Interviewer: A glutamine sits on a strand of our target, 7,8-dihydroneopterin aldolase from Bacteroidota, where the binding loops of a nanobody converge. Numbering runs sequentially along each chain, without an antibody scheme.

The target is: METKIPIGIIELEEMEFYAYHGCFKEENVVGNRFLANIAIKTDMGRPMQTDKIEDALNYVKVYELVRTEMQQTSNLLEHVTARIIDSLYRHFPEIQWCRVKVSKMNPPMGGQMKRVSVTLER

The starting nanobody is: QVQLQESGGGLVQAGGSLRLSCTTSGFIDRLFNISWFRQAPGEEREFVGRIFMDDDVARYADSVKGRFTISRDNAKNTFYLQMNSLKTEDTAVYYCAALLRDDDWQYWGQGTQVTVSS

Co-folded model of the target and the binder:
Amino acid sequence: METKIPIGIIELEEMEFYAYHGCFKEENVVGNRFLANIAIKTDMGRPMQTDKIEDALNYVKVYELVRTEMQQTSNLLEHVTARIIDSLYRHFPEIQWCRVKVSKMNPPMGGQMKRVSVTLER
Amino acid sequence: QVQLQESGGGLVQAGGSLRLSCTTSGFIDRLFNISWFRQAPGEEREFVGRIFMDDDVARYADSVKGRFTISRDNAKNTFYLQMNSLKTEDTAVYYCAALLRDDDWQYWGQGTQVTVSS
């Protein structure tokens, strides 16, 4: 009988996408480079002991879920970031916590900025 | 110490309802989420549902969606799992578990037995 289990973090970092999110018509036509960064807290006790892939969070599937949401255009970074979080929890309801950061590189805003990012965690 | 205690388990007929309680002690300000899990004999633990403290949003496993509901009392130190339309497949030991904001551990209660008879 265990009264506590270890929780660890899996990170998918700097996933690159070309996508069309934005409020300006030009963004929806021309597109931009985006980065996604995800941290997930999950049960590490089993995969640490068994060394079996079926006992670990399937990060290939996590990437596929992110790619799917990034391919569906949103006006706001907040919206696409929220969709990614919702998709992760829908597919992996056992996740203990996640943080999703979506960055639009070189955004068209009338000034010069390397990136604008939205981070949500739940 | 972090302590959780489940209660409310028992024998219930299929189609019936049961409400489980999870009483937490002395850590409510540190609480990030409360989760419910279950384990039938000879099987792996299965996620049932979770409620997040920041927004009171609950999420559920597909096998229990629409039948089970997680709620919280006004004092916010007791959490409930309302189980409706119970099936024999729901027979298991049910556990509540807590994840704290400032800790890398998930803490578990001792469990409460739920038996659903046909």

What are your answers based on?

Designer: Every structure and outcome is a computed prediction, with no experiment behind it. Each trial edits the best binder so far, which we call the reference.

Interviewer: Start with F52Y+Q106D. In CDR2, F52 rests against target Y89 and R122. In CDR3, Q106 pairs its backbone with target I5, touches I5 and I7, and hydrogen-bonds to Q96. Would this variant beat the reference?

Designer: Probably not; it is predicted to fall short. No reliable binding pose emerges, and either edit could be responsible.

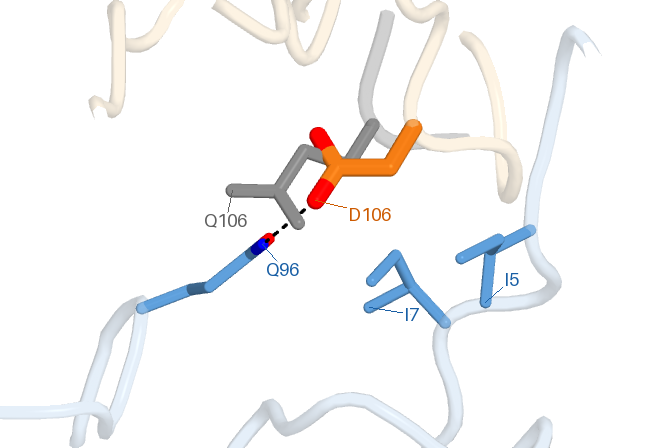
Q106D beside target I5, I7 and Q96, with the old side chain gray, the new one orange and target residues blue. These views use one predicted model apiece and draw its polar contacts as dashes; a bond that most other predictions lack is treated as absent in the text.

Interviewer: S35N+F52L changes a CDR1 serine that grazes target Q96, plus the ring against Y89 and R122. True or false: this favors binding.

Designer: False; it is predicted to disfavor binding. The placement becomes uncertain, perhaps from losing the ring, enlarging the serine, or both.

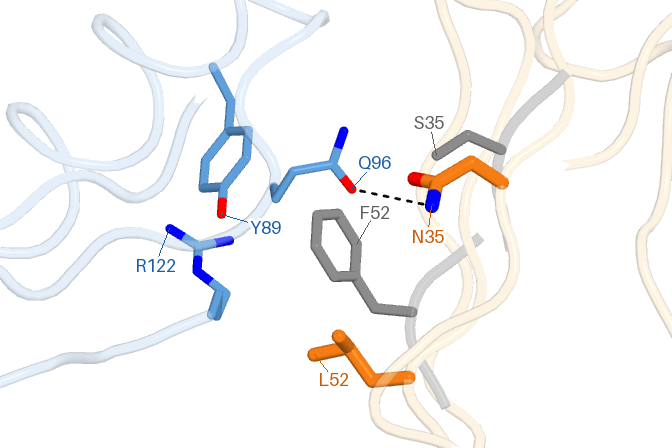
S35N+F52L with target Y89, Q96 and R122.

Interviewer: S35K alone replaces that serine near target Q96. Is the effect on affinity positive, negative or null?

Designer: Negative, as modelled, with no dependable pose. A long, charged side chain may not fit there.

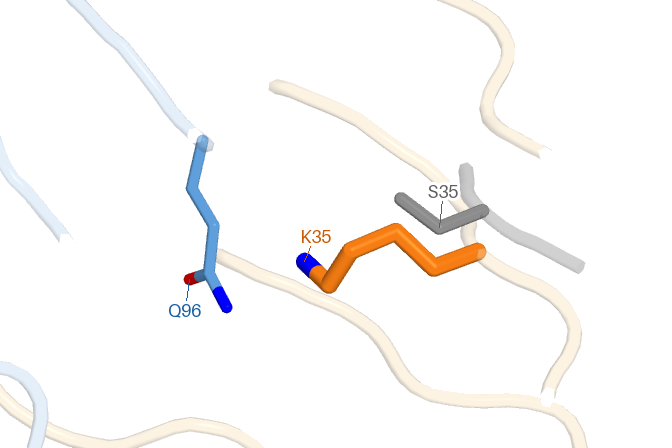
S35K near target Q96.

Interviewer: S35I+R50V also replaces a CDR2 arginine, which hydrogen-bonds to the target backbone at P93, E94 and I95, and both touches and bonds to Q96. Stronger or weaker?

Designer: Weaker, by prediction, and the complex is poorly defined. Valine cannot supply arginine's hydrogen bonds, though the isoleucine may share the blame.

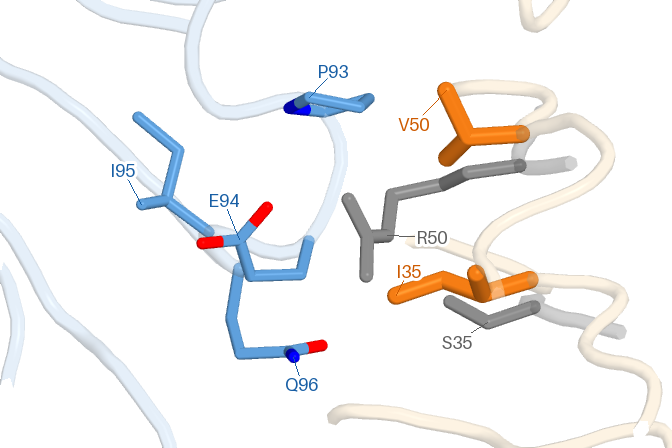
S35I+R50V with target P93, E94, I95 and Q96.

Interviewer: In R59E+Q106Y, the old CDR2 arginine leans on target Y89, and the glutamine meets I5, I7 and Q96. How does binding compare with the reference?

Designer: It is expected to be weaker. Without a trustworthy pose, I cannot separate the charge reversal from the added bulk.

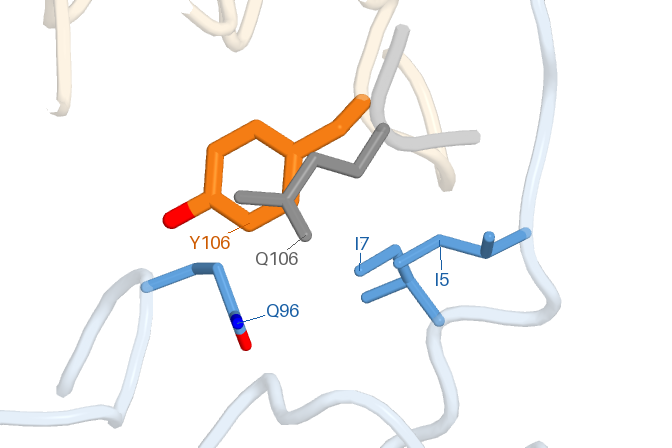
Q106Y with target I5, I7 and Q96.

Interviewer: F52W enlarges the ring lying against target Y89 and R122. If built, would it beat the reference?

Designer: Most likely, by prediction, and it becomes the reference. W52 keeps the same partners, and its broader ring may cover them better. Elsewhere, binder E44 no longer sits near the like-charged target D55, while binder F47 and R50 lose target E94.

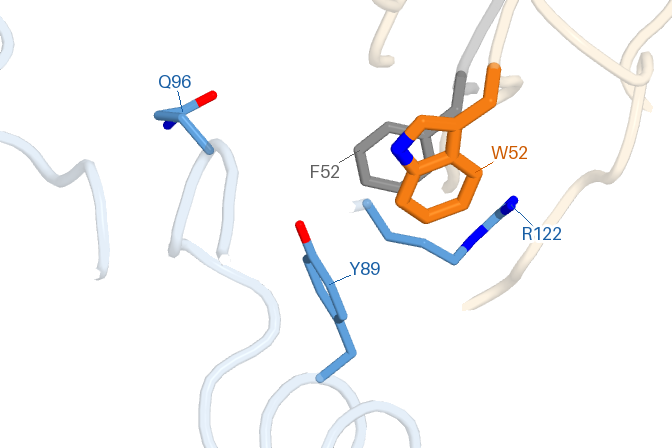
F52W with target Y89, Q96 and R122.

Interviewer: Take R50L+R59F. R50 now bonds to the target backbone at P93 and I95; R59 bonds to that of Y89 and touches Y89 and R90. True or false: the pair favors binding.

Designer: False; predicted binding is far worse, with no credible pose. Neither new side chain can donate hydrogen bonds, which may leave the target backbone without partners.

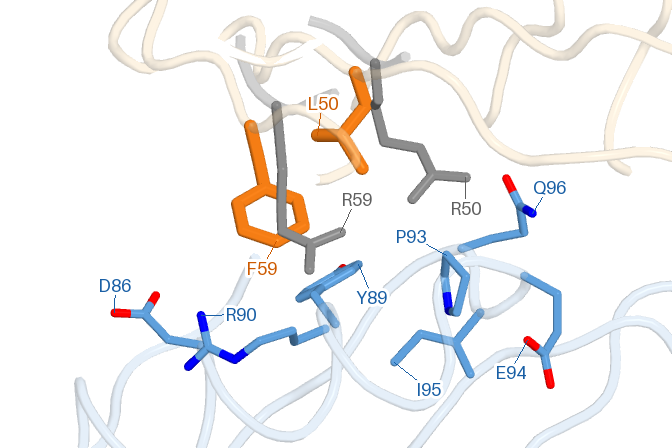
R50L+R59F with target Y89, R90, P93, I95 and their neighbors.

Interviewer: W52F+Q106E restores the smaller ring by target Y89 and R122, and puts an acid in place of the glutamine by I5, I7 and Q96. Positive, negative or null?

Designer: About null in the prediction, so the reference stays. F52 shifts onto target Q96, while E106 keeps the glutamine's hydrogen bonds and touches I5 and I7. Since phenylalanine alone does worse than tryptophan, the glutamate may be compensating.

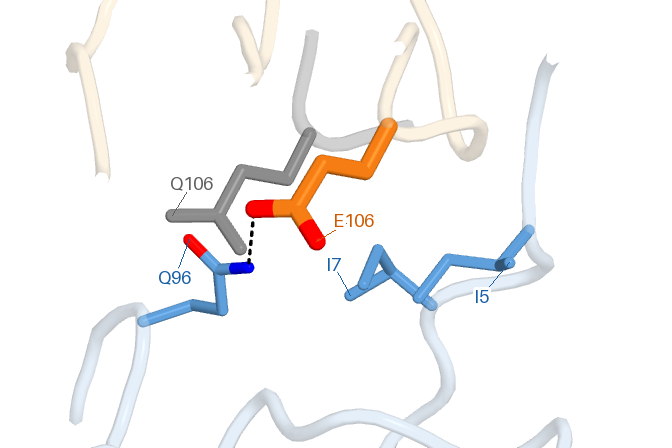
Q106E with target I5, I7 and Q96.

Interviewer: L99F+W105Y lies within CDR3, where L99 touches target Q96 and W105 lies along K4, I5 and P6. Stronger or weaker?

Designer: Stronger, as computed, and both edits carry forward. F99 reaches target I7, K41, Q96 and W97, Y105 keeps the tryptophan's partners, and binder Q106 now presses against Q96. The wider reach of F99 is a plausible reason, but neither edit is tested alone.

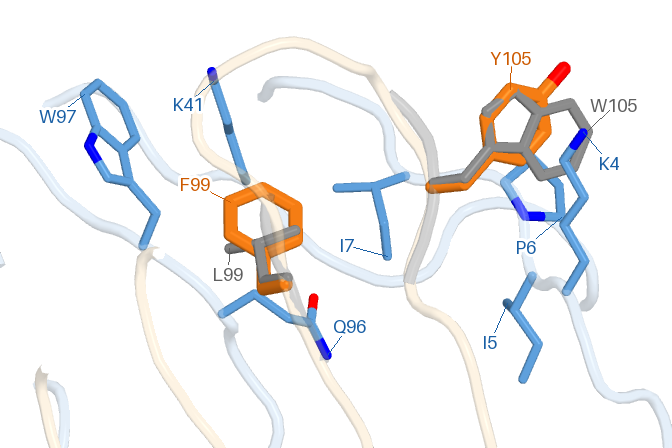
L99F+W105Y with target K4, I5, P6, I7, K41, Q96 and W97.

Interviewer: W52F+Q106Y alters the ring on target Y89 and R122 and the glutamine by I5, I7 and Q96. Describe its binding against the new reference.

Designer: It is predicted to bind far more weakly, with no settled pose. Tyrosine may be too bulky at 106, though both its appearances come with another edit.

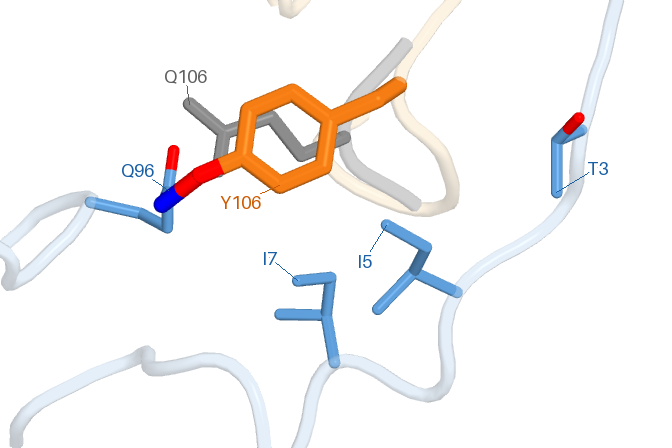
Q106Y with target T3, I5, I7 and Q96.

Interviewer: W52Y changes only the ring against target Y89 and R122. Would that outdo the reference?

Designer: Probably not; modelled binding falls far short. Y52 keeps target Y89 but loses R122, and salt bridges disappear between binder D55 and target R122, and binder R59 and target D86. Tyrosine may seat CDR2 less well.

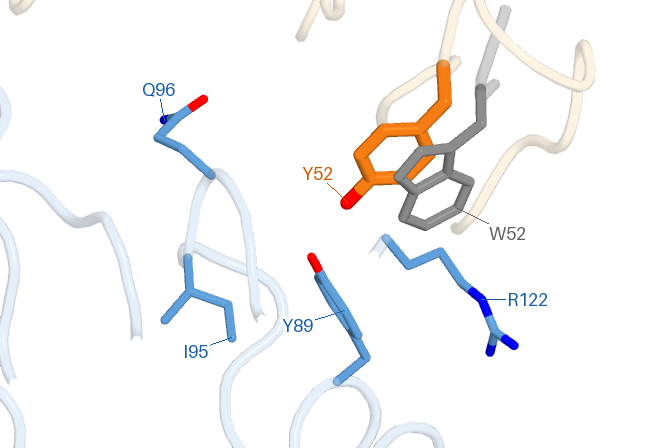
W52Y with target Y89, I95, Q96 and R122.

Interviewer: R50T replaces the arginine bonded to the target backbone at P93 and I95. True or false: it helps binding.

Designer: False; it is expected to hurt. T50 only brushes target Q96, and is probably too short to reach that backbone. A new salt bridge from binder R45 to target D43 does not make up the difference.

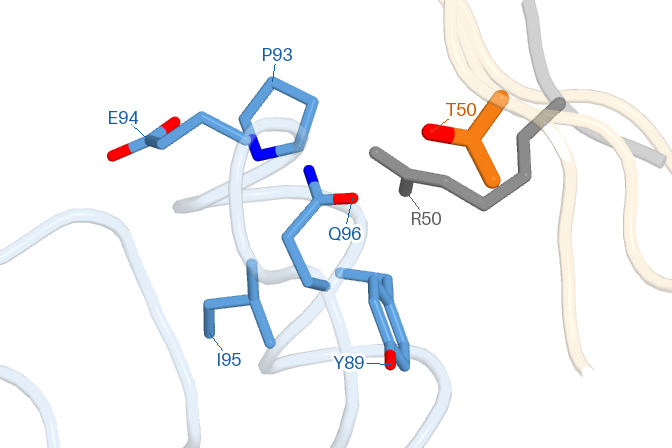
R50T with target Y89, P93, E94, I95 and Q96.

Interviewer: Consider R59W+D104F. R59 currently forms a salt bridge with target D86, and D104 in CDR3 pairs backbones with target I7. Is the effect positive, negative or null?

Designer: Negative, by prediction. W59 lies on target Y89 and R90, while F104 keeps the backbone bond and touches I7, I9 and K41. The added packing may not repay the lost charges, but the contacts do not say which edit costs more.

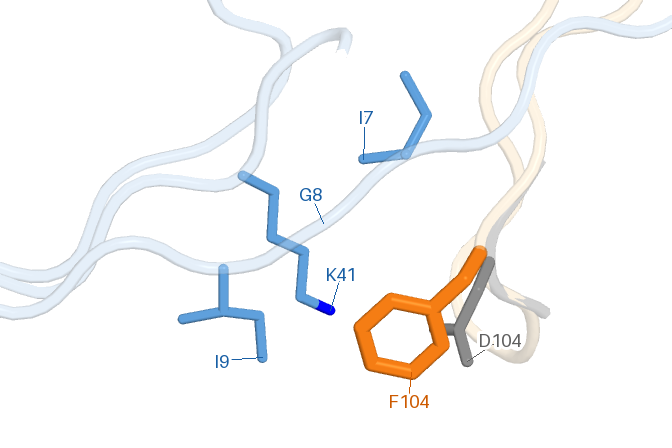
D104F with target I7, G8, I9 and K41.

Interviewer: D104G strips the side chain from that partner of target I7. A stronger or weaker binder?

Designer: Weaker, as modelled. The backbone bond survives, and binder V57 gains contact with target R122, so the contacts do not explain it. Glycine's flexibility might make the loop harder to hold in shape.

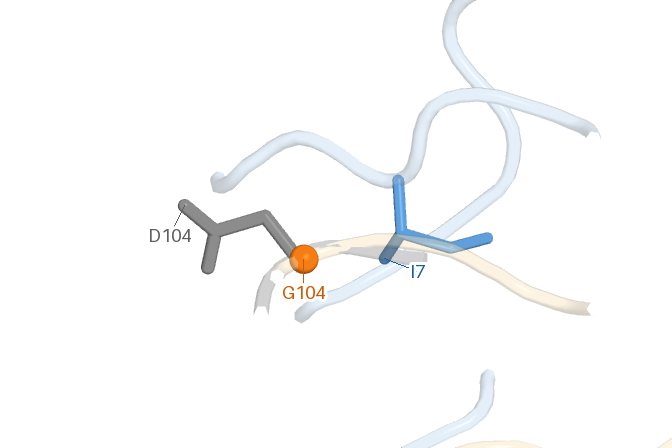
D104G beside target I7.

Interviewer: F99Q replaces the ring among target I7, K41, Q96 and W97. How does it bind compared with the reference?

Designer: Far more weakly, the prediction says, with no clear placement. A flexible, polar amide probably cannot replace the ring's packing on this partly hydrophobic patch.

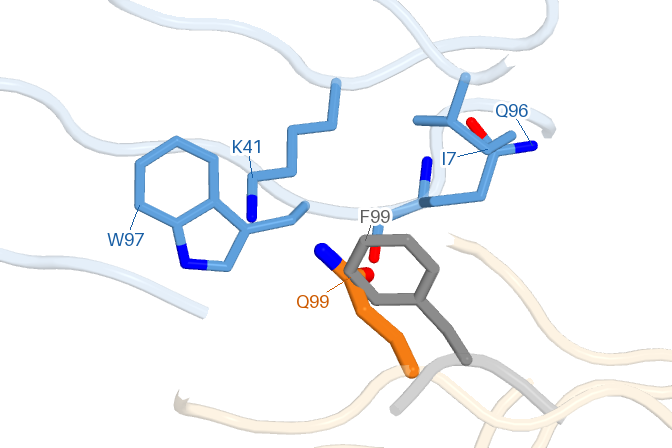
F99Q with target I7, K41, Q96 and W97.

Interviewer: F99W+Y105Q changes that same ring and the tyrosine along target K4, I5 and P6. Would it beat the reference?

Designer: Probably not; it is predicted to fall far behind, and its pose is unreliable. Tryptophan may overfill the space at 99, or 105 may need its ring.

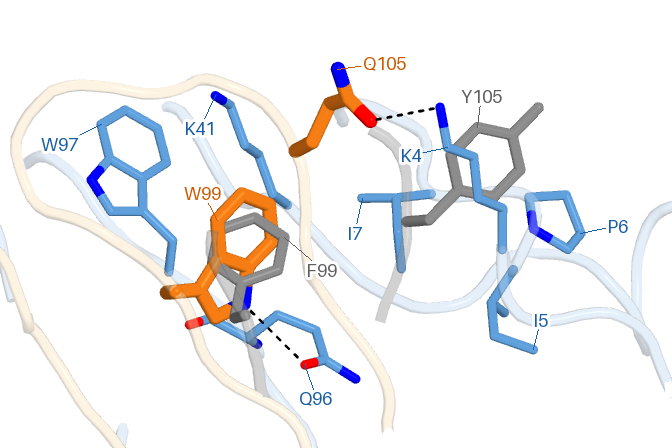
F99W+Y105Q with target K4, I5, P6, I7, K41, Q96 and W97.

Interviewer: Q106L replaces the glutamine that pairs backbones with target I5, touches I7 and Q96, and hydrogen-bonds to Q96. True or false: it favors binding.

Designer: True, by a large predicted margin, and it joins the reference. L106 keeps the backbone pairing and packing. Its side chain cannot hydrogen-bond, but binder N33 gains a bond to target Q96. Leucine probably suits the hydrophobic I7 without a ring's bulk. The gain comes even though binder R59 loses its bridge to target D86.

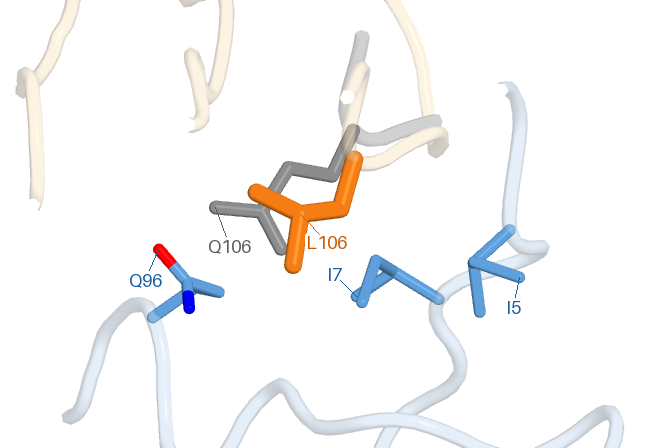
Q106L with target I5, I7 and Q96.

Interviewer: F32L removes a CDR1 ring resting on target W97 and R122. Positive, negative or null for affinity?

Designer: Strongly negative, as computed. L32 makes no lasting target contact, and new salt bridges from binder D54 to target R122 and binder R59 to target D86 do not rescue it. The flat ring probably offers a reach and surface that leucine lacks.

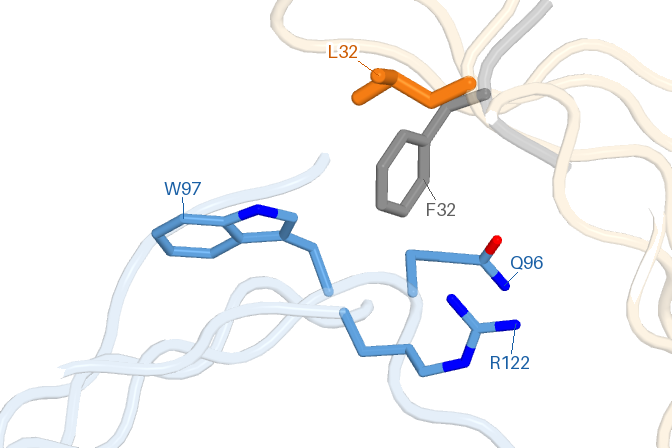
F32L with target Q96, W97 and R122.

Interviewer: W52F+V57N changes the ring on target Y89 and R122, plus a CDR2 valine that skims R122. Stronger or weaker?

Designer: Weaker, by prediction. F52 keeps the same partners, N57 has no stable contact, and binder R59 comes near the like-charged target R122. The smaller ring or that repulsion could contribute.

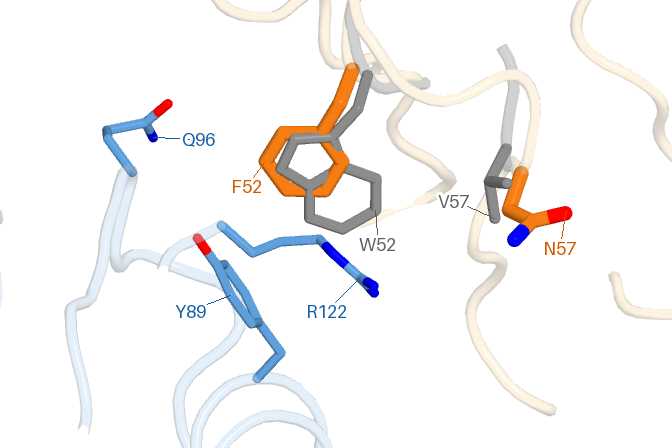
W52F+V57N with target Y89, Q96 and R122.

Interviewer: Which design comes out best overall?

Designer: The one carrying F52W+L99F+W105Y+Q106L. It is predicted to bind far better than the start, with a confidently modelled interface.

Its sequence is: QVQLQESGGGLVQAGGSLRLSCTTSGFIDRLFNISWFRQAPGEEREFVGRIWMDDDVARYADSVKGRFTISRDNAKNTFYLQMNSLKTEDTAVYYCAAFLRDDDYLYWGQGTQVTVSS

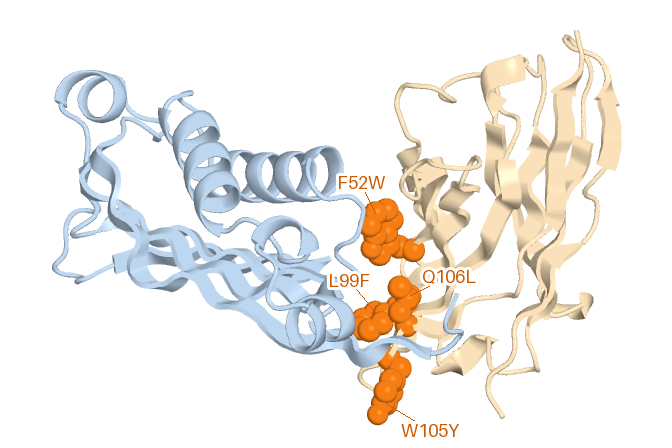
The whole final complex, with the target pale blue, the binder pale orange and side chains that differ from the start as orange spheres.

Interviewer: So what does this target want from a binder?

Designer: The predictions favor backbone pairing along the target's N-terminal stretch, with binder positions 104, 106 and 108 meeting I7, I5 and T3. There they favor leucine at 106 and retaining aspartate at 104.

They also favor well-sized aromatic rings on the binder: phenylalanine at 32 against target W97 and R122, tryptophan at 52 against Y89 and R122, and phenylalanine at 99 against I7, K41 and Q96. Tyrosine at 105 fits over target K4 and P6, though its own contribution is unresolved. For polar contacts, binder R50 reaches the target backbone at P93, and binder N33, never edited, bonds to Q96.

They disfavor shortening R50, glycine at 104, tyrosine at 52, and removing the rings at 32 or 99. Larger residues at 35 and tyrosine at 106 also look unfavorable, though that evidence comes mostly from paired edits. Extra salt bridges or more contacts do not by themselves ensure better predicted binding.